# Mutating a nanobody against a ProQ/FinO family protein

The target is a ProQ/FinO family protein from Morganellaceae.

Target sequence: MAKHWTIFNEPEAKPLMIGIKEVMIAEVKDKGLDIPESHIKQGLRSYISRKTYLKALTLGGNRFDMNGRPKGEITPQQQALAKQMLVEWAKKIAM

Starting nanobody (VHH), numbered sequentially along the chain: QLQLVETGGGLVKPGGSLRLSCVVSGFTDDIYGMAWVRQAPGKELEWVSSIVEFVGLIYYEDSVKGRFTISTDNAKNTLYLQMSSLKPEDTAVYYCARFRFVSLEIQYWGQGTQVTVSS

A model of the two together, with the target as the first chain:
């Protein structure tokens, strides 16, 4: 999936759009790409489990599709939650 | 389809304890979090506690730290909130909720269970 959608190769993560998995599956079907749904699920799991992804949510701003296009925004509530979760992540690592 | 069913609410005196349970049924193959969210009368929804087990994150709202404990029993597909040292300001409807970690958006809500802390 990283060969097709270069956003997943970038060193800093970007916040992903709501419904990103479904949109990625639909593009695979529409364009006849050789990417199994299981690989999409595994790739997204790896990407969003990174500390840099949670950090990106704390910055607010836009969400992006798999092609790097803006698709929605991070709400202030979501941004606040991400900041609180990042604080807890830092505590987990320091312990 | 995913369903969330809360139990364990009730009336308790200040300083008392309750354990809320949330039975989760349905399929779950994404990175998700589970949360307890409460709404006191006339107030906005408040995230009380959440757990994202896959990445090992647990969050507590400041006013409940040290008094509430979130946990899971995966063999029973059950989320718990152990509440101790309850105060009148903990009075609220408590909802079990499931959110996708990618978005922090709640996808599924339970029906809610009433917790009343009164003398």
């Amino acid at each position: 999936m990283a060969k097709h959608w270069t956003i997943f190769n970038e060193p800093e993560a970007k916040p992903l759009m709501i419904g990103i998995k479904e949109v990625m599956i639909a593009e695979v079907k529409d364009k006849g790409l050789d990417i199994p749904e299981s690989h999409i699920k595994q790739g997204l799991r790896s990407y969003i489990s990174r500390k840099t992804y949670l950090k990106a949510l704390t910055l607010g701003g836009n969400r992006f599709d798999m092609n790097g296009r803006p698709k929605g925004e991070i709400t202030p509530q979501q941004q606040a939650l991400a900041k609180q979760m990042l604080v807890e992540w830092a505590k987990k690592i320091a312990m | 389809q995913l369903q969330l069913v809360e139990t364990g609410g009730g009336l308790v005196k200040p300083g008392g304890s309750l354990r809320l349970s949330c039975v989760v049924s349905g399929f779950t193959d994404d990175i998700y979090g589970m949360a307890w969210v409460r709404q006191a009368p006339g107030k906005e929804l408040e995230w009380v506690s959440s757990i994202v087990e896959f990445v090992g994150l647990i969050y507590y709202e400041d006013s409940v730290k040290g008094r509430f404990t979130i946990s899971t029993d995966n063999a029973k597909n059950t989320l718990y909130l152990q509440m101790s040292s309850l105060k009148p300001e903990d009075t609220a409807v408590y909802y079990c909720a499931r959110f996708r970690f990618v978005s922090l958006e709640i996808q599924y809500w339970g029906q809610g269970t009433q917790v009343t802390v009164s003398s």

All structures and binding effects described here are computed, and none is measured.

## 1. I58V

I58V, in CDR2, is predicted to be tolerated, with no gain over the starting design. Neither version is placed reliably on the target, so there are no contacts to compare. The starting design remains the current lead.

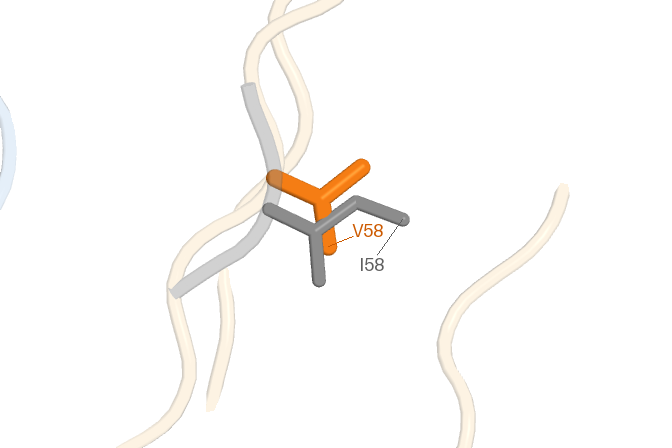
I58V, with the old side chain in gray and the new in orange; target residues, blue in close-ups, are too distant to appear here. Dashes in these pictures mark polar contacts in a single prediction; the text counts only contacts that most of the models share.

## 2. F101V

For F101V, in CDR3, the predicted effect is negative, and the mutation is dropped. A large aromatic side chain becomes a small branched one, but without a dependable model of either complex, the loss cannot be traced to a contact.

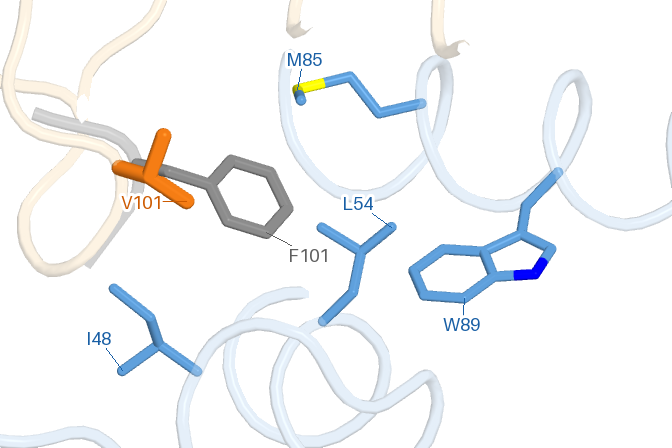
F101V with target residues I48, L54, M85 and W89.

## 3. F101I

F101I is also predicted to be damaging and is set aside. The binding mode remains unresolved. Since valine and isoleucine both fall short, this position may need the size or flat ring of phenylalanine as well as its hydrophobicity.

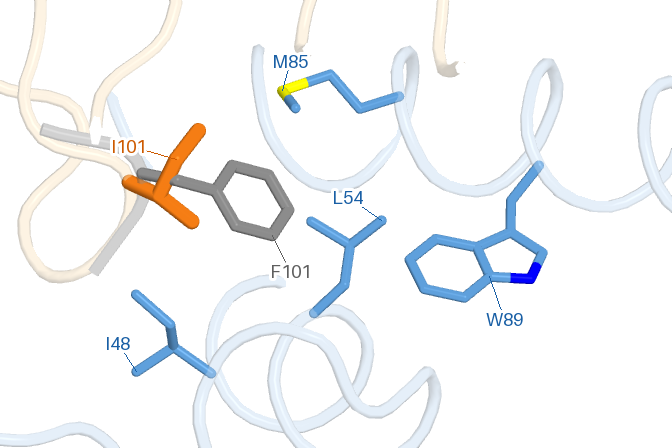
F101I beside target I48, L54, M85 and W89.

## 4. V102T

V102T, at the next CDR3 position, has a negative predicted effect and is not kept. Threonine preserves the branched shape of valine while replacing a methyl with a hydroxyl. The complex is still too uncertain to show why that hurts.

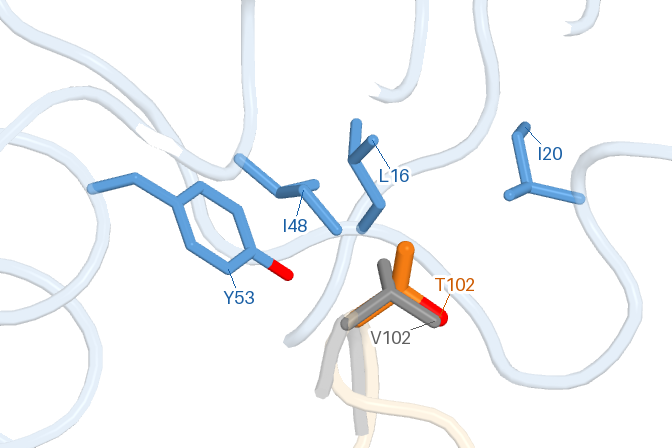
V102T with target L16, I20, I48 and Y53.

## 5. D30N

The CDR1 mutation D30N is predicted to be damaging, so the starting design stays. Asparagine is about the size of aspartate but neutral, which suggests that the negative charge is useful, although neither model docks reliably enough to identify a partner.

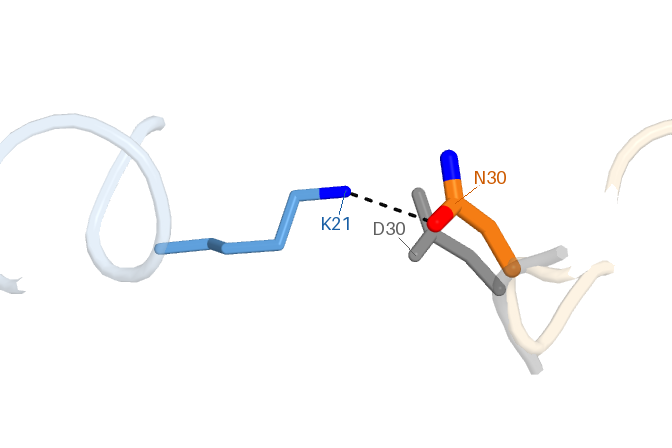
D30N near target K21.

## 6. V102Q

With V102Q, the predicted effect is strongly positive, and this mutant becomes the current lead. The nanobody now takes up a well-defined position on the target. Its Q102 hydrogen-bonds to the backbone of target L16 and M17 and rests against I48, while its own backbone hydrogen-bonds to target Y53.

Glutamine extends farther than valine or threonine, offering methylene groups for packing and an amide for exposed backbone groups. That extra reach may be what the shorter residues lack.

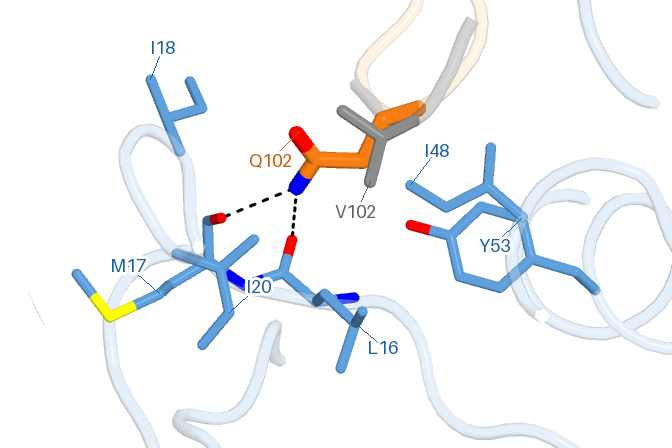
V102Q among target L16, M17, I18, I20, I48 and Y53.

## 7. I31D

I31D, in CDR1, is predicted to be advantageous and joins V102Q in the current lead. Isoleucine lies against target R45 and I48. Aspartate keeps both contacts and adds a salt bridge to R45, so the likely benefit is pairing a positive charge that previously faced hydrocarbon.

Elsewhere, binder F54 shifts from target S49 to I48, binder Y59 meets target L81, and binder Q102 gains packing against target L16.

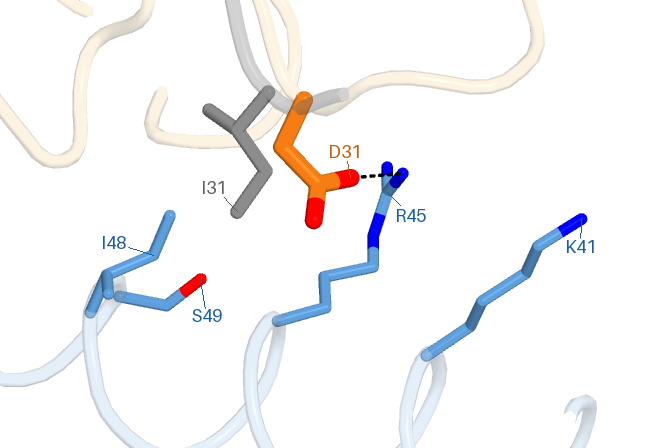
I31D with target K41, R45, I48 and S49.

## 8. R100S/Q102I

The CDR3 double mutant R100S/Q102I has a neutral predicted effect, leaving the current lead unchanged. Serine gives up the salt bridge from R100 to target E22 and finds no lasting partner. I102 loses the hydrogen bonds to the backbone of target L16 and M17 but still nestles against L16, I20 and I48, and its backbone bonds to target R63 as well as Y53.

Binder D29 also gains a salt bridge to target K21, and binder S103 reaches target I18. Gains and losses may cancel, but the two mutations cannot be judged separately.

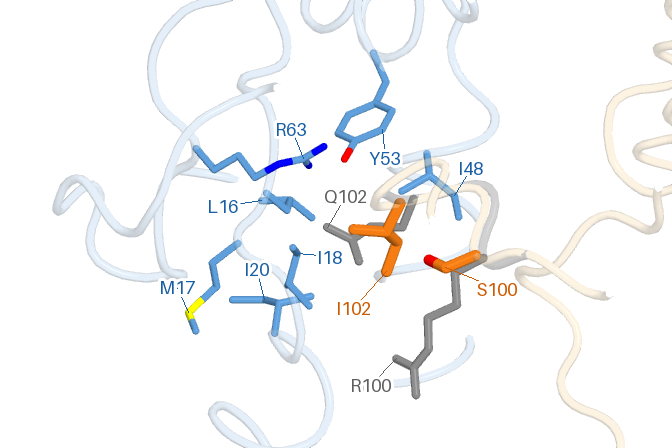
R100S/Q102I with target residues including L16, M17, I20, I48, Y53 and R63.

## 9. Y32D

The predicted effect of Y32D, in CDR1, is positive, and the mutation is carried forward. Neither tyrosine nor aspartate holds a consistent contact with the target. Binder F54 regains target S49, and binder Q102 loses its packing against target L16, which does not clearly explain the gain. One possibility is that a more acidic CDR1 suits the basic surface around target R45 at longer range.

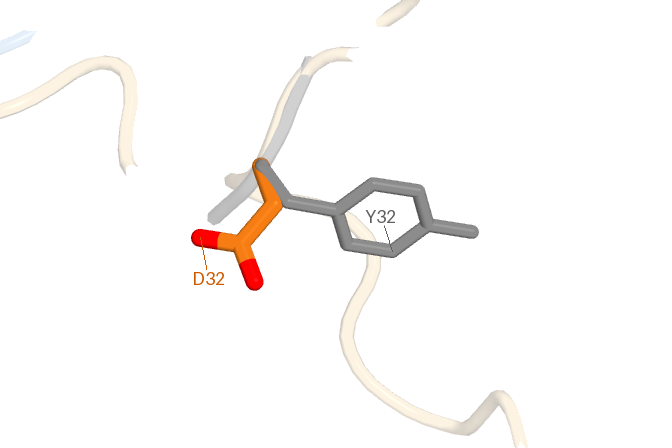
Y32D, with no target residue near enough to show.

## 10. I58N/F101I

Together, I58N/F101I are predicted to be severely damaging, and both are discarded. In the current lead, I58 only grazes target E88, while F101 sits against target L54. The mutant no longer docks in any reliable way. Suspicion falls on F101I, which was unfavorable alone in the starting design, but I58N is untested alone and may contribute.

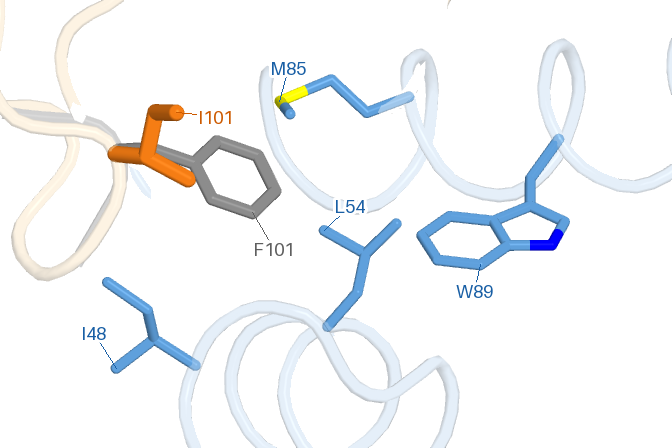
The F101I mutation of this pair, with target I48, L54, M85 and W89.

## 11. V55F

V55F, in CDR2, has a strongly negative predicted effect, so valine stays. Both side chains contact target S49 and W89, but the mutant lacks the backbone hydrogen bond to target K92. Its neighbors suffer too: binder F54 leaves target I48 and S49, and binder L57 leaves target M85. A new contact between binder F101 and M85 does not compensate. The bulky ring probably pushes CDR2 out of place.

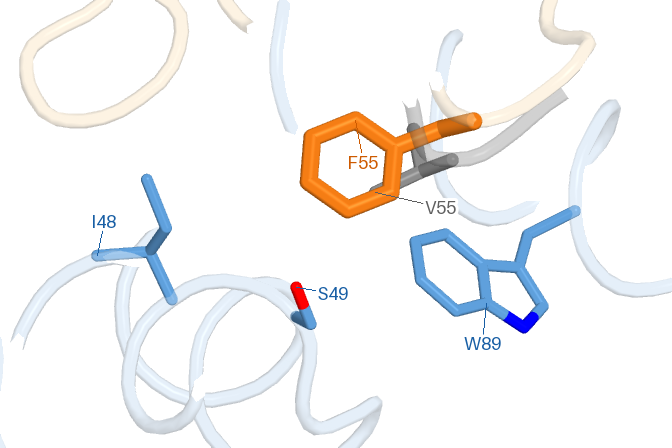
V55F beside target I48, S49 and W89.

## 12. I58Y

I58Y is predicted to be tolerated but brings no improvement and is not adopted. Tyrosine, like isoleucine, merely brushes target E88, and binder Y59 loses its own contact with that residue. Alongside the neutral I58V, this suggests a peripheral position where size matters little.

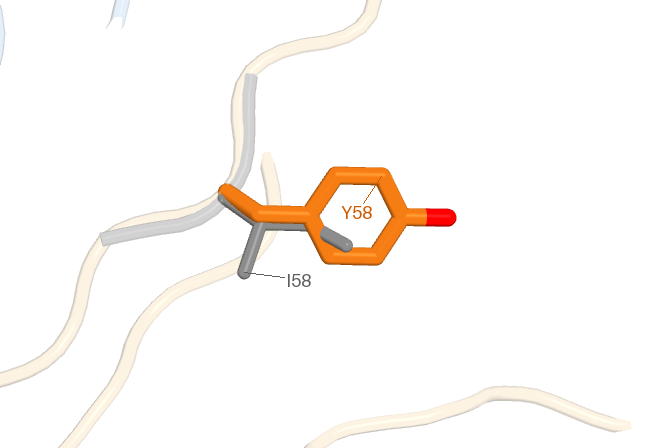
I58Y, with no target residue within drawing distance.

## 13. G56N/E105T

G56N/E105T is predicted to be advantageous, and both mutations enter the current lead. In CDR2, position 56 skims target K92 before and after. In CDR3, the packing of E105 against target I18 gives way to faint contacts from T105 to target I18 and Q78. These changes do not account for the improvement, and neither mutation can be credited individually.

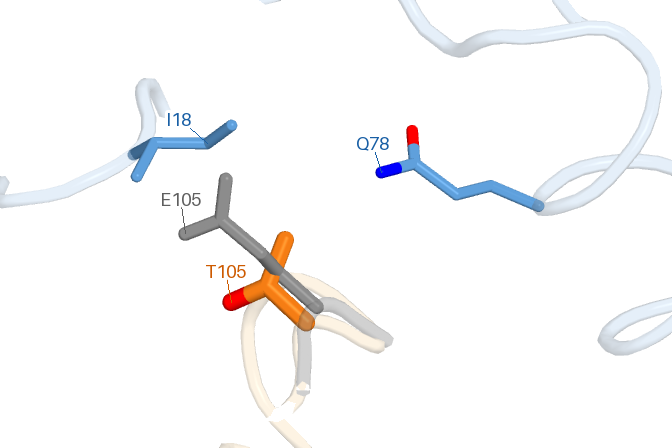
The E105T mutation of this pair, with target I18 and Q78.

## 14. Q102Y

For Q102Y, the predicted effect is neutral, and the current lead keeps glutamine. Tyrosine loses the side-chain hydrogen bonds to target L16, M17 and Y53 but forms one to the backbone of G19, and the bond from its own backbone to Y53 persists. Its packing spreads from target I20 and I48 to include L16, I18 and Y53. Binder D31 meanwhile stops leaning on target R45.

Broader packing seems to offset the lost bonds. Across the variants at 102, reaching farther than valine or threonine looks more important than any particular set of hydrogen bonds.

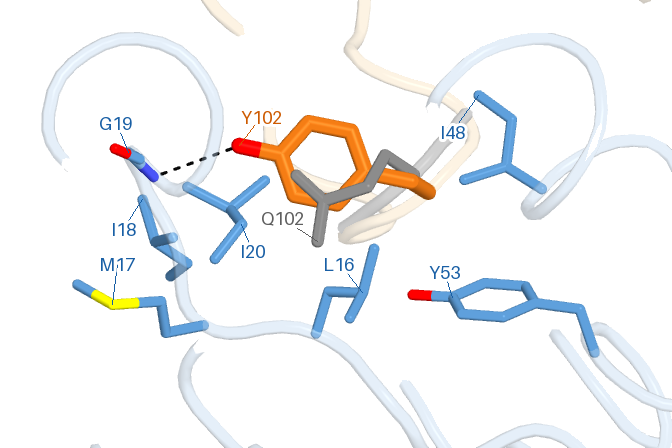
Q102Y among target L16, M17, I18, G19, I20, I48 and Y53.

## 15. L57A

The CDR2 mutant L57A is predicted to be highly damaging and is rejected. Leucine spans target M85, E88 and W89, whereas alanine maintains no target contact. Binder D31 also loses its packing against target R45, while binder F101 picks up target I48. A lone methyl group is probably too short to cover the nonpolar surface of the methionine and tryptophan.

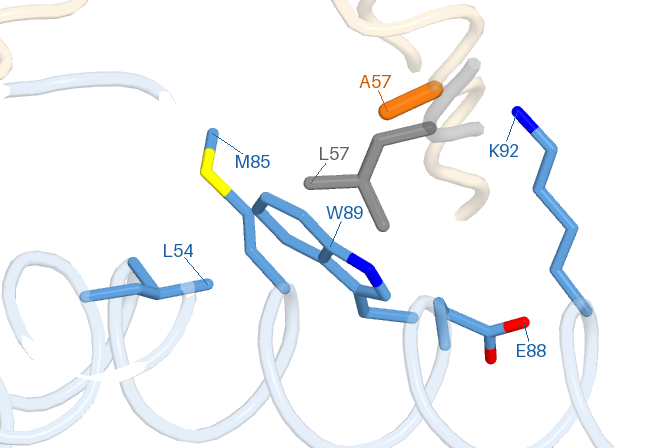
L57A with target L54, M85, E88, W89 and K92.

## 16. S103K

S103K, in CDR3, produces a large negative predicted effect and is not retained. The backbone of S103 hydrogen-bonds to target R63, but with lysine the nanobody has no well-defined placement at all. A long, positive side chain could crowd this spot or repel the arginine, though the model cannot confirm either.

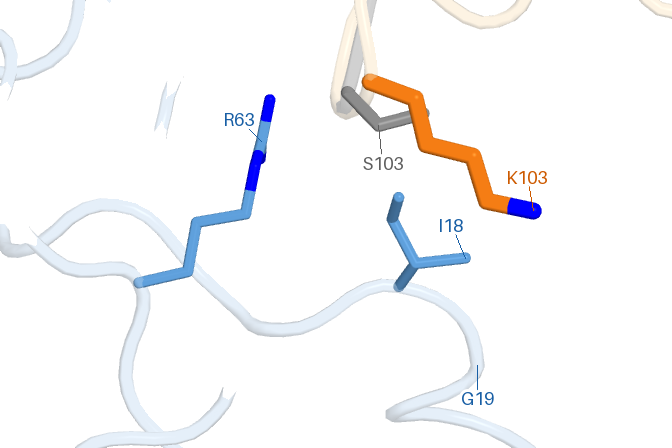
S103K near target I18, G19 and R63.

## The final design

The best design is the mutant from step 13, carrying I31D/Y32D/G56N/V102Q/E105T. Its predicted binding is far better than that of the starting design, and its interface is modelled with confidence.

Final sequence: QLQLVETGGGLVKPGGSLRLSCVVSGFTDDDDGMAWVRQAPGKELEWVSSIVEFVNLIYYEDSVKGRFTISTDNAKNTLYLQMSSLKPEDTAVYYCARFRFQSLTIQYWGQGTQVTVSS

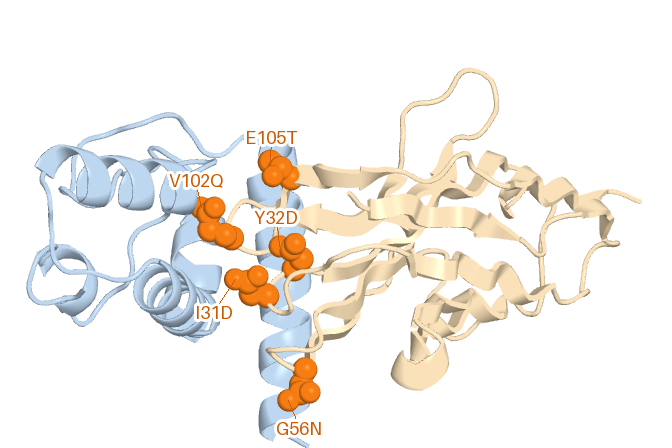
The whole final complex, with the target in pale blue, the binder in pale orange and the side chains that differ from the start as orange spheres.

## What this target wants from a binder

In CDR3, the predictions favor a side chain at 102 long enough to reach the site around target L16, I20, I48 and Y53. Glutamine gives the largest gain, and tyrosine does about as well. They also favor phenylalanine at 101 against target L54, and serine over lysine at 103 beside target R63. Binder F99 and L104, never mutated, add hydrophobic contacts around target M85.

In CDR2, the preference is for well-fitted hydrophobic residues: compact V55 against target S49 and W89, and the longer L57 across target M85, E88 and W89. Binder F54 and Y59 extend this surface.

In CDR1, acidic residues are favored. In the final model, binder D29 pairs with target K21 and K41, and binder D30 holds the salt bridge to target R45, with binder D31 resting against the same arginine.

The predictions argue against neutralizing D30, an aromatic ring at 55, trimming L57, smaller aliphatic residues at 101, short branched residues at 102 and lysine at 103.